The target is the bacterial RNA-binding protein KhpA, or possibly one domain of it.

Target sequence: MAVTDAVELIVKMLVKYPEDVGIQVNSFEPEEEDLSQLDISLQVHPDDRGRVIGRRGKTINALRTVIKAAAVKSQQRINIEVLDN

Starting nanobody, numbered sequentially along the chain: QVQLVESGGGSVQAGGSLRLSCAASGNLSFILAYGWFRQAPGKEREGVAALKASDGSTYYADSVKGRFTVSLDNAKNTVYLQMNSLKPEDTALYYCAASQSINIRYILRPELYQYWGQGTQVTVSA

Co-folded model of the target and the binder:
């Protein structure tokens, strides 16, 4: 199961409107010897942003922690952000 | 840096079949969806069929369900559209598209897609 599938699944379980969940992925290839970075952008219904972020960001940080642990063998830096609108 | 090249278009009589191919190249590791779109003269581009790259799930416009099948050959990085029981209203320029985004609500909407081929013409005569 790809890392993006795991993110999609977890977010759909957190939100009131799972049909509005979208994922966008950008990868930054290392130009020379840097580790690659995977940027994941989450789109959710506006009413769901608070559920995904959580109080003081605790929910989105927990998601980041779990996904980074799940991707440890890929040696990628994972960034996850929730998009406005 | 994704390139898409369609082929397989042509002219066919109603009731006939065609298979379109879309060869994908470049950095495909970030592609989450592939789609086929079509545009008839004087009409807006519309989604025809799409597939989720990770698991092969397929999605179709109501107008083509049961007649068209989208598939992906990962070994060849080629997306196919098998079109059966063709009708004159299927006449259009057909485009292959690819997206770094996945959102099932919008998987047949052109706005989800960042990479586009140049198109291949399909003409269905009565």
């Amino acid at each position: 199961m790809a890392v993006t599938d795991a993110v999609e699944l977890i977010v759909k379980m957190l939100v009131k409107y799972p049909e509005d969940v979208g994922i966008q992925v950008n990868s930054f290839e290392p130009e020379e010897e840097d580790l690659s970075q995977l940027d994941i952008s989450l789109q959710v219904h506006p009413d769901d942003r608070g559920r995904v972020i959580g109080r003081r960001g605790k929910t989105i940080n927990a998601l980041r922690t779990v996904i980074k642990a799940a991707a440890v063998k890929s040696q990628q830096r994972i960034n996850i952000e929730v998009l406005d609108n | 840096q994704v390139q898409l090249v369609e082929s397989g278009g042509g002219s066919v009589q109603a009731g006939g079949s065609l298979r379109l191919s879309c060869a994908a190249s470049g950095n495909l590791s970030f592609i989450l969806a592939y789609g086929w779109f079509r545009q008839a003269p004087g009409k807006e581009r519309e989604g025809v069929a799409a597939l989720k790259a990770s698991d092969g799930s397929t999605y179709y416009a109501d107008s083509v369900k049961g007649r068209f099948t989208v598939s992906l050959d990962n070994a060849k990085n080629t997306v196919y559209l098998q079109m059966n029981s063709l009708k004159p209203e299927d006449t259009a320029l057909y485009y292959c598209a690819a997206s770094q985004s996945i959102n099932i609500r919008y998987i047949l909407r052109p706005e989800l897609y960042q990479y586009w081929g140049q198109g291949t013409q399909v003409t269905v005569s009565a």

All structures and effects described here come from computation, not from experiment.

The first trial makes the replacement S101L in the nanobody's CDR3, and computed binding drops sharply. The serine rests against target Q24, whereas the leucine variant cannot be placed reliably on the target, leaving no contacts to explain the drop. The starting design remains the template, the best design so far, on which each trial is built.

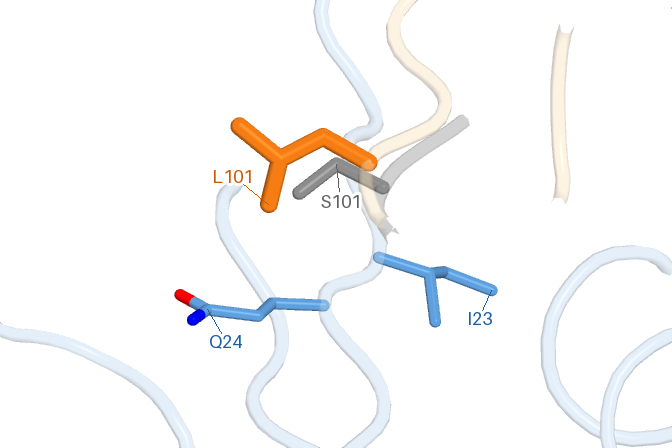
S101L near target I23 and Q24, with the old side chain in gray, the new one in orange and target residues in blue. Throughout, dashed lines are the polar contacts of just the one model drawn; the text counts only contacts that most of the models share.

Next comes I104Q, also in CDR3, which is predicted to boost binding. The isoleucine has no consistent partner, while the glutamine grazes target K12 and V21. A polar amide may suit the neighborhood of a lysine better than a hydrocarbon does, though such light contact explains little. Q104 enters the template.

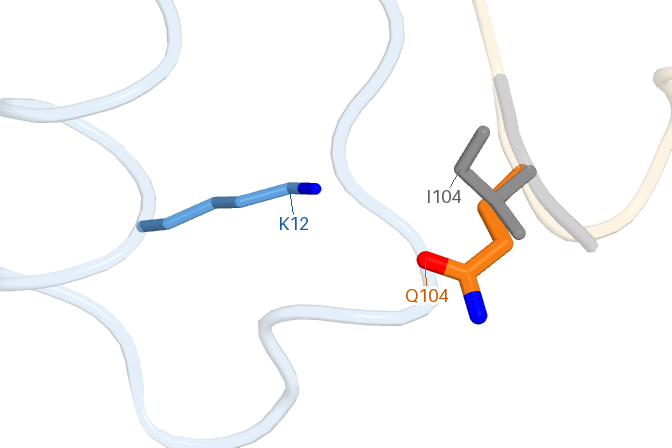
I104Q near target K12.

With S54T in CDR2, computed binding is essentially unchanged. Threonine keeps a hydroxyl, preserves the hydrogen bond to target D5 and adds contact with target A2. However, the binder's D55 now lies near the like-charged D5, which may offset any benefit. S54 stays.

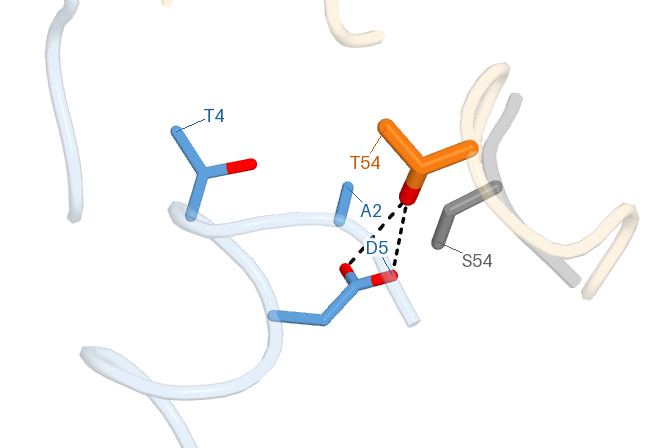
S54T with target A2, T4 and D5.

The combination F30Q/S54Q/Q100M/Q104W ranks far lower. In the template, F30 in CDR1 lies against target V25, S27 and L38, S54 bonds to target D5, and Q100 in CDR3 hydrogen-bonds to the backbone of target V25. The variant has no dependable binding geometry, so the loss cannot be traced to any one replacement, and all are dropped.

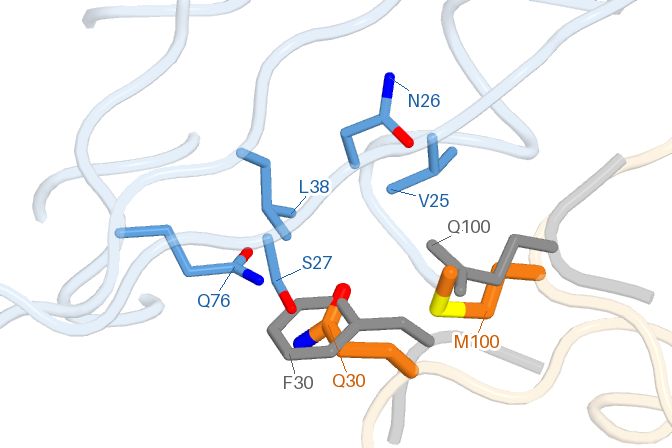
F30Q and Q100M with target V25, N26, S27, L38 and Q76.

The CDR3 pair N103Q/Y106S is favored by the calculation. N103 only leans on target G22, but the longer glutamine also reaches target D20 and hydrogen-bonds to its backbone. Nearby, the binder's Q104 settles against target E19, and R105 forms a backbone-to-backbone hydrogen bond with that residue. Neither tyrosine nor serine at 106 engages the target consistently. The new contacts point toward Q103, although the pair is not separated, and both join the template.

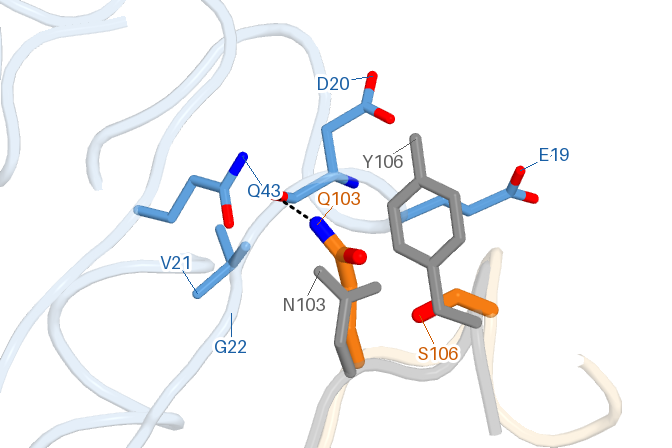
N103Q and Y106S with target E19, D20, V21, G22 and Q43.

Q100N leaves the ranking about where it was. Asparagine, a methylene shorter, reproduces the glutamine's hydrogen bonds to the backbone of target V25 and to target N26. Either amide seems to serve, and the main-chain pairing with V25 does not directly involve the side chain. The template keeps Q100.

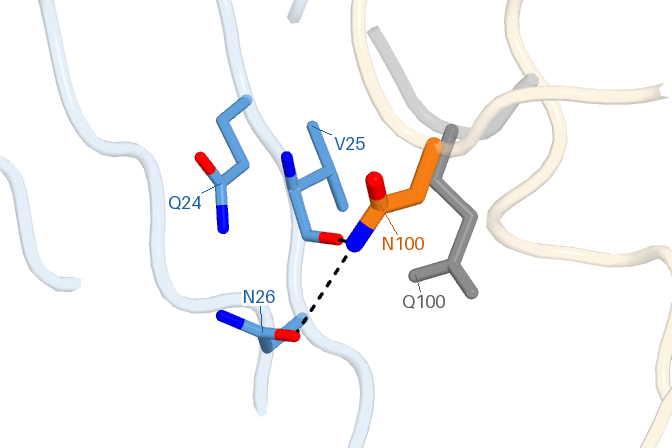
Q100N with target Q24, V25 and N26.

The variant F30H/L32V/S101P/R105L is predicted to bind much more weakly and is set aside. It has no trustworthy modelled complex, so only the old contacts offer clues. L32 in CDR1 covers target I23 and V25, and valine has less reach. R105 forms salt bridges with target E19 and D20, which leucine cannot make. Proline could also distort CDR3 where it runs along the target's strand. Any of these, or the change at 30, may contribute.

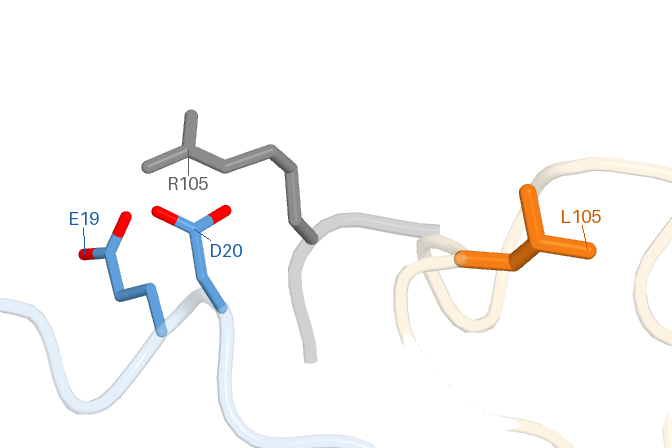
R105L near target E19 and D20, with the variant laid onto the earlier design's pose.

For F30S/S54H/I102T/R105K, computed binding goes down steeply. S30 hydrogen-bonds to target S27 but gives up L38, H54 bonds to target T4 and D5, and T102 keeps the backbone pairing with target I23. K105 retains the salt bridge to target D20 but loses the one to E19. Meanwhile, the binder's K52 loses its salt bridge to target D5 and sits near the like-charged target K12. Poorer charge pairing may outweigh the added hydrogen bonds, and the template stands.

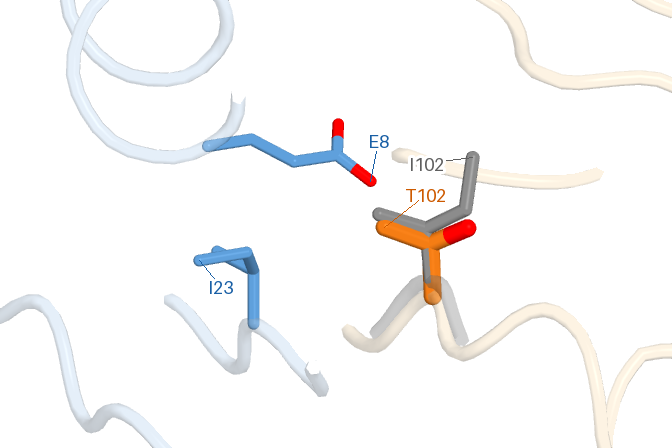
I102T with target E8 and I23.

Q103S alone is predicted to diminish binding. Serine merely brushes target E19, V21 and G22, without the glutamine's hydrogen bond to the D20 backbone, and the binder's L32 loses touch with target I23. This suggests that position 103 needs reach as well as polarity. Q103 is retained.

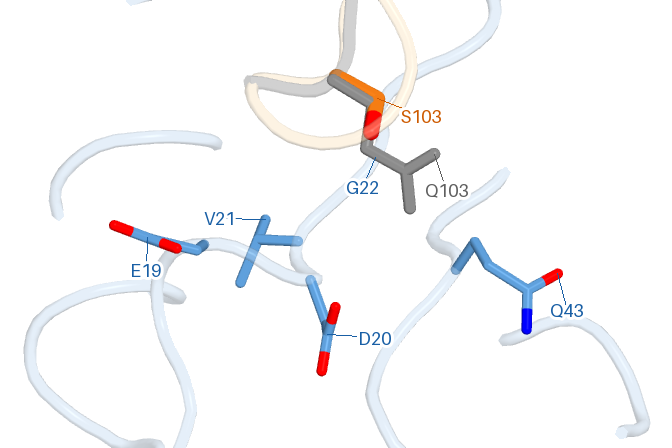
Q103S with target E19, D20, V21, G22 and Q43.

A53V/Q100N ranks lower and is not kept. N100 again preserves its hydrogen bonds, and since Q100N alone made little difference on this template, A53V in CDR2 is the likelier cause. Neither alanine nor valine has a lasting target contact there, so the effect may be indirect: the adjacent K52 loses its salt bridge to target D5, and L32 loses target I23.

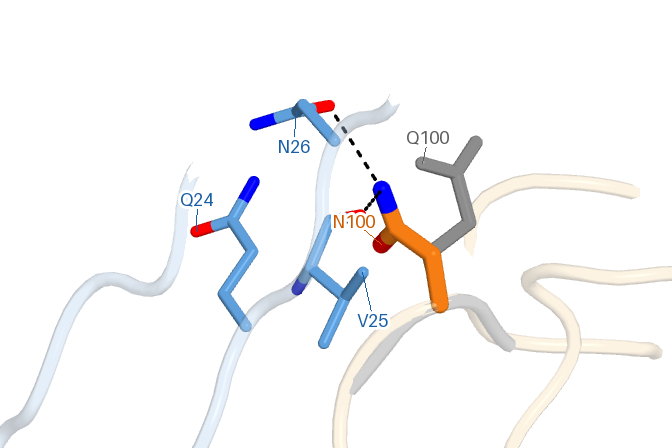
Q100N with target Q24, V25 and N26.

The calculation strongly disfavors F30V/Q103L. V30 touches target V25 and S27 but not L38. L103 still lies against target D20 and G22, yet its side chain cannot hydrogen-bond. The binder's Q104 also loses target E19, and R105 loses its backbone bond to E19 and some contact with D20. A polar residue at 103 may help anchor this whole stretch, though F30V could share the blame. Neither is adopted.

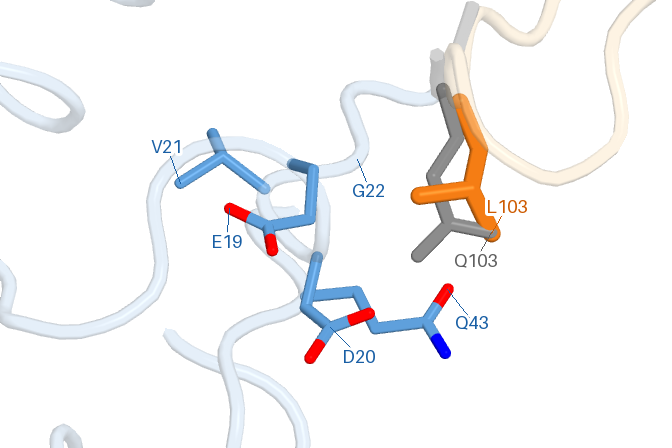
Q103L with target E19, D20, V21, G22 and Q43.

With the single replacement L32S, computed binding falls a long way. Leucine covers the hydrophobic side chains of target I23 and V25, and the serine variant finds no convincing position on the target. A small polar residue probably leaves that patch poorly covered, so L32 stays.

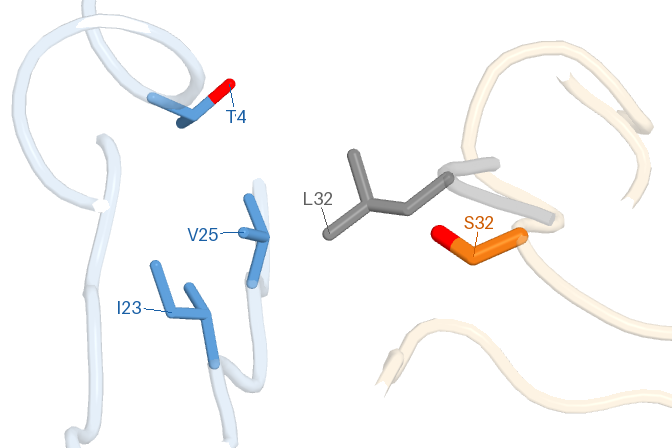
L32S with target T4, I23 and V25.

F30N/A33V/Q100N/S101L is predicted to bind more tightly. N30 gives up target L38, but lies along V25, N26 and S27 and hydrogen-bonds to S27, including its backbone. V33, like the alanine before it, has no regular target contact. N100 keeps the existing hydrogen bonds, and L101 rests on target Q24 as serine did. Elsewhere, Q104 gains a hydrogen bond to target K12, while I102 loses its packing against target I23.

All four are carried forward, with no way to credit one. S101L was strongly disfavored in the starting design, so its effect evidently depends on the surrounding sequence.

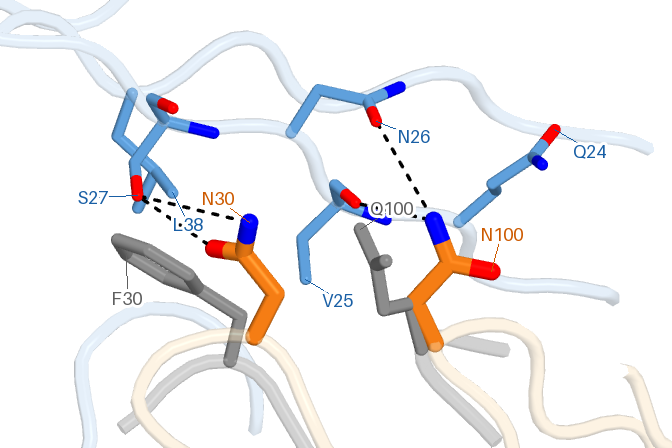
Q100N and F30N with target Q24, V25, N26, S27 and L38.

The set L32F/N100S/L101V/I102Y ranks far below the new template and is discarded. It alters the leucine over target I23 and V25 together with the CDR3 residues that follow the strand from I23 to N26. Aromatic rings at 32 and 102 might crowd each other around I23, but without a reliable model of the complex this remains a guess.

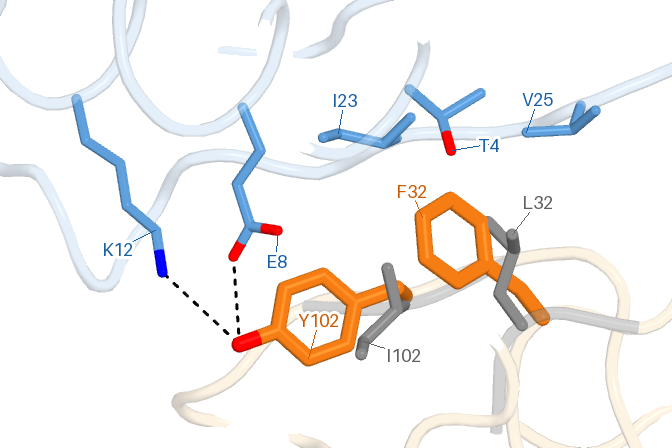
I102Y and L32F with target T4, E8, K12, I23 and V25.

Computed binding goes up with N30Q/L101F. Q30 stays against target N26 and S27, although it loses V25 and the hydrogen bonds to S27. Where leucine touched only target Q24, the phenylalanine ring spreads across G22, I23 and Q24, and the binder's Q103 gains a hydrogen bond to target Q43. Glycine has no side chain, so it plausibly leaves room for a flat ring to lie on the strand. Both replacements enter the template, their separate effects unknown.

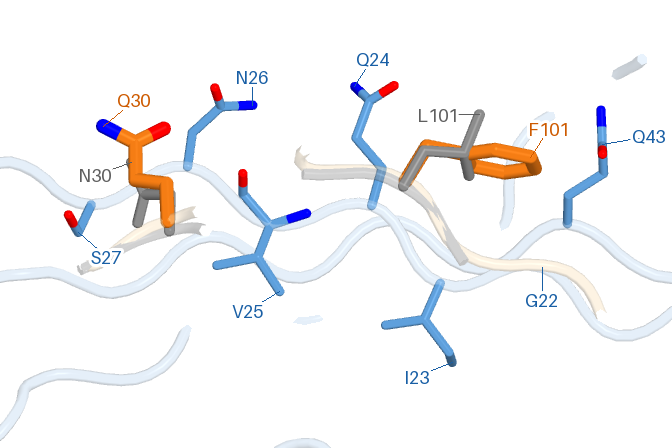
N30Q and L101F with target G22, I23, Q24, V25, N26, S27 and Q43.

Q30N/Q104Y is disfavored by the calculation. N30 recovers target V25 and a hydrogen bond to the S27 backbone. Y104 leaves target E19 to lie against E8 and K12, hydrogen-bonding to E8. These added contacts do not explain the decline, and show that a busier interface need not rank higher. The template is unchanged.

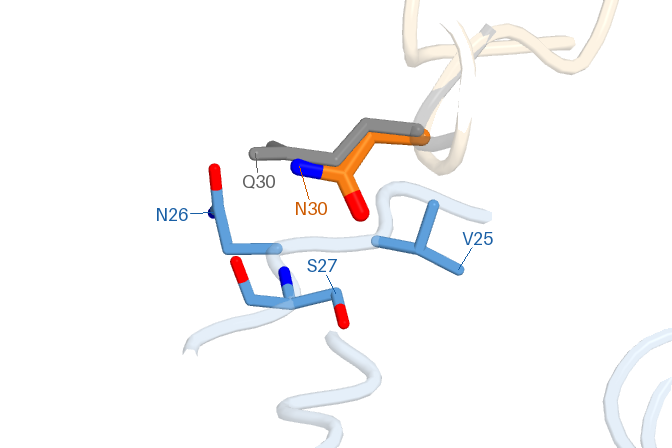
Q30N with target V25, N26 and S27.

F101V/R105V is predicted to weaken binding. V101 reaches only target Q24, and the binder's Q103 loses its bond to target Q43. V105 keeps the backbone bond to target E19 and still touches E19 and D20, but has no charge to pair with D20. Either the lost ring or the lost salt bridge could matter, and both original residues stay.

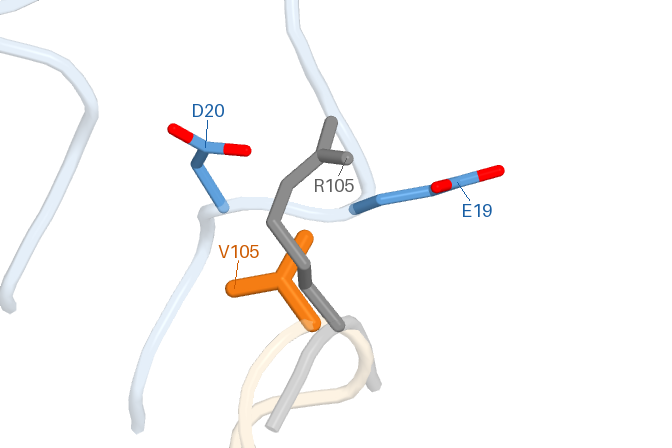
R105V with target E19 and D20.

The pair Q30N/F101S also ranks lower and is not taken up. N30 regains its hydrogen bonds to target S27, but S101 contacts only target Q24, and the bond from Q103 to target Q43 disappears again. This fits the idea that the ring both covers the strand and helps position Q103, although Q30N may contribute to the loss.

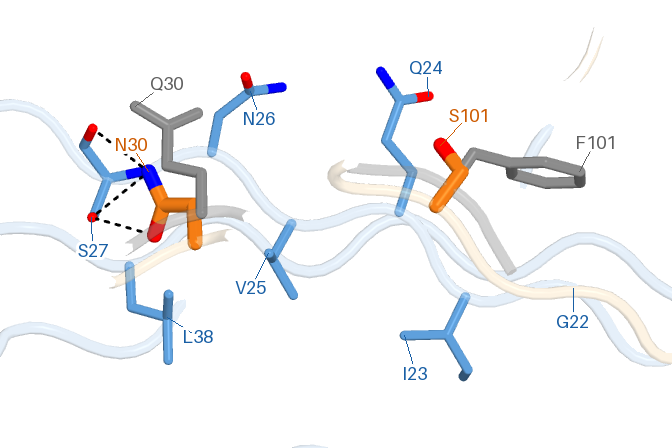
Q30N and F101S with target G22, I23, Q24, V25, N26, S27 and L38.

Q30N/F101I/Q103I/Q104P is predicted to diminish binding greatly. N30 bonds to the backbone of target S27, and P104 keeps the contact with target E19. However, I101 touches only target Q24, and I103 loses target V21 along with the hydrogen bonds to the D20 backbone and Q43. Removing both the ring and the amide is a plausible cause, and proline may also constrain the loop. None is kept.

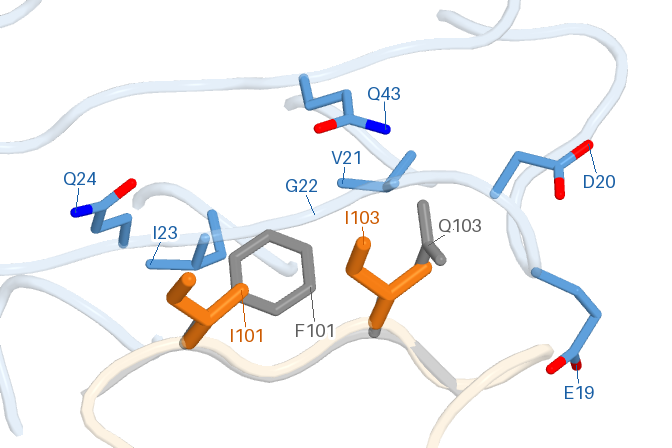
Q103I and F101I with target E19, D20, V21, G22, I23, Q24 and Q43.

The best design overall is the template established by N30Q/L101F. It differs from the start by F30Q/A33V/Q100N/S101F/N103Q/I104Q/Y106S, ranks far higher, and has a confidently predicted interface.

Final sequence: QVQLVESGGGSVQAGGSLRLSCAASGNLSQILVYGWFRQAPGKEREGVAALKASDGSTYYADSVKGRFTVSLDNAKNTVYLQMNSLKPEDTALYYCAASNFIQQRSILRPELYQYWGQGTQVTVSA

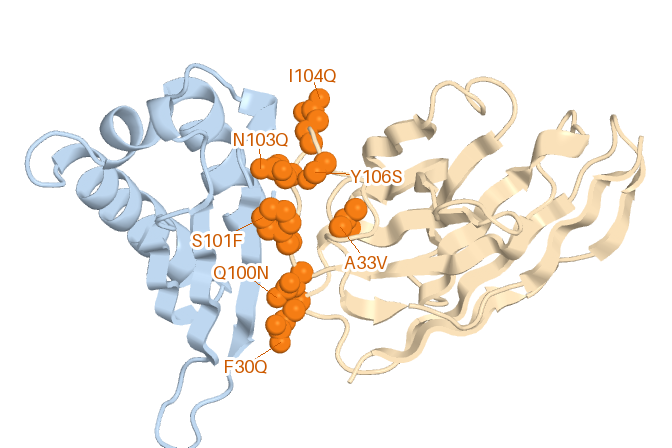
The whole final complex, with the target in pale blue, the binder in pale orange and side chains that differ from the start as orange spheres.

Against KhpA, the predictions favor a CDR3 that runs along target residues E19 to N26, with backbone hydrogen bonds from binder positions 100, 102 and 105 to V25, I23 and E19. On that scaffold they favor either amide at 100, an aromatic ring at 101 over target G22 to Q24, and glutamine at 103 to reach the target's D20 backbone and Q43. Glutamine is preferred to isoleucine at 104, and arginine at 105 complements the acidic D20.

Outside CDR3, the preferred design has a hydrophobic leucine at 32 over target I23 and V25, a lysine at 52 paired with target D5 and E8, and a small hydroxyl residue at 54 bonded to D5. Glutamine at 30 fits beside target N26 and S27, though it is never tested alone.

The calculations argue against serine at 32, a short side chain at 103 and probably valine at 53. With less certainty, since these changes come in combinations, they also discourage an aliphatic residue at 103, giving up the ring at 101 and removing the charge at 105.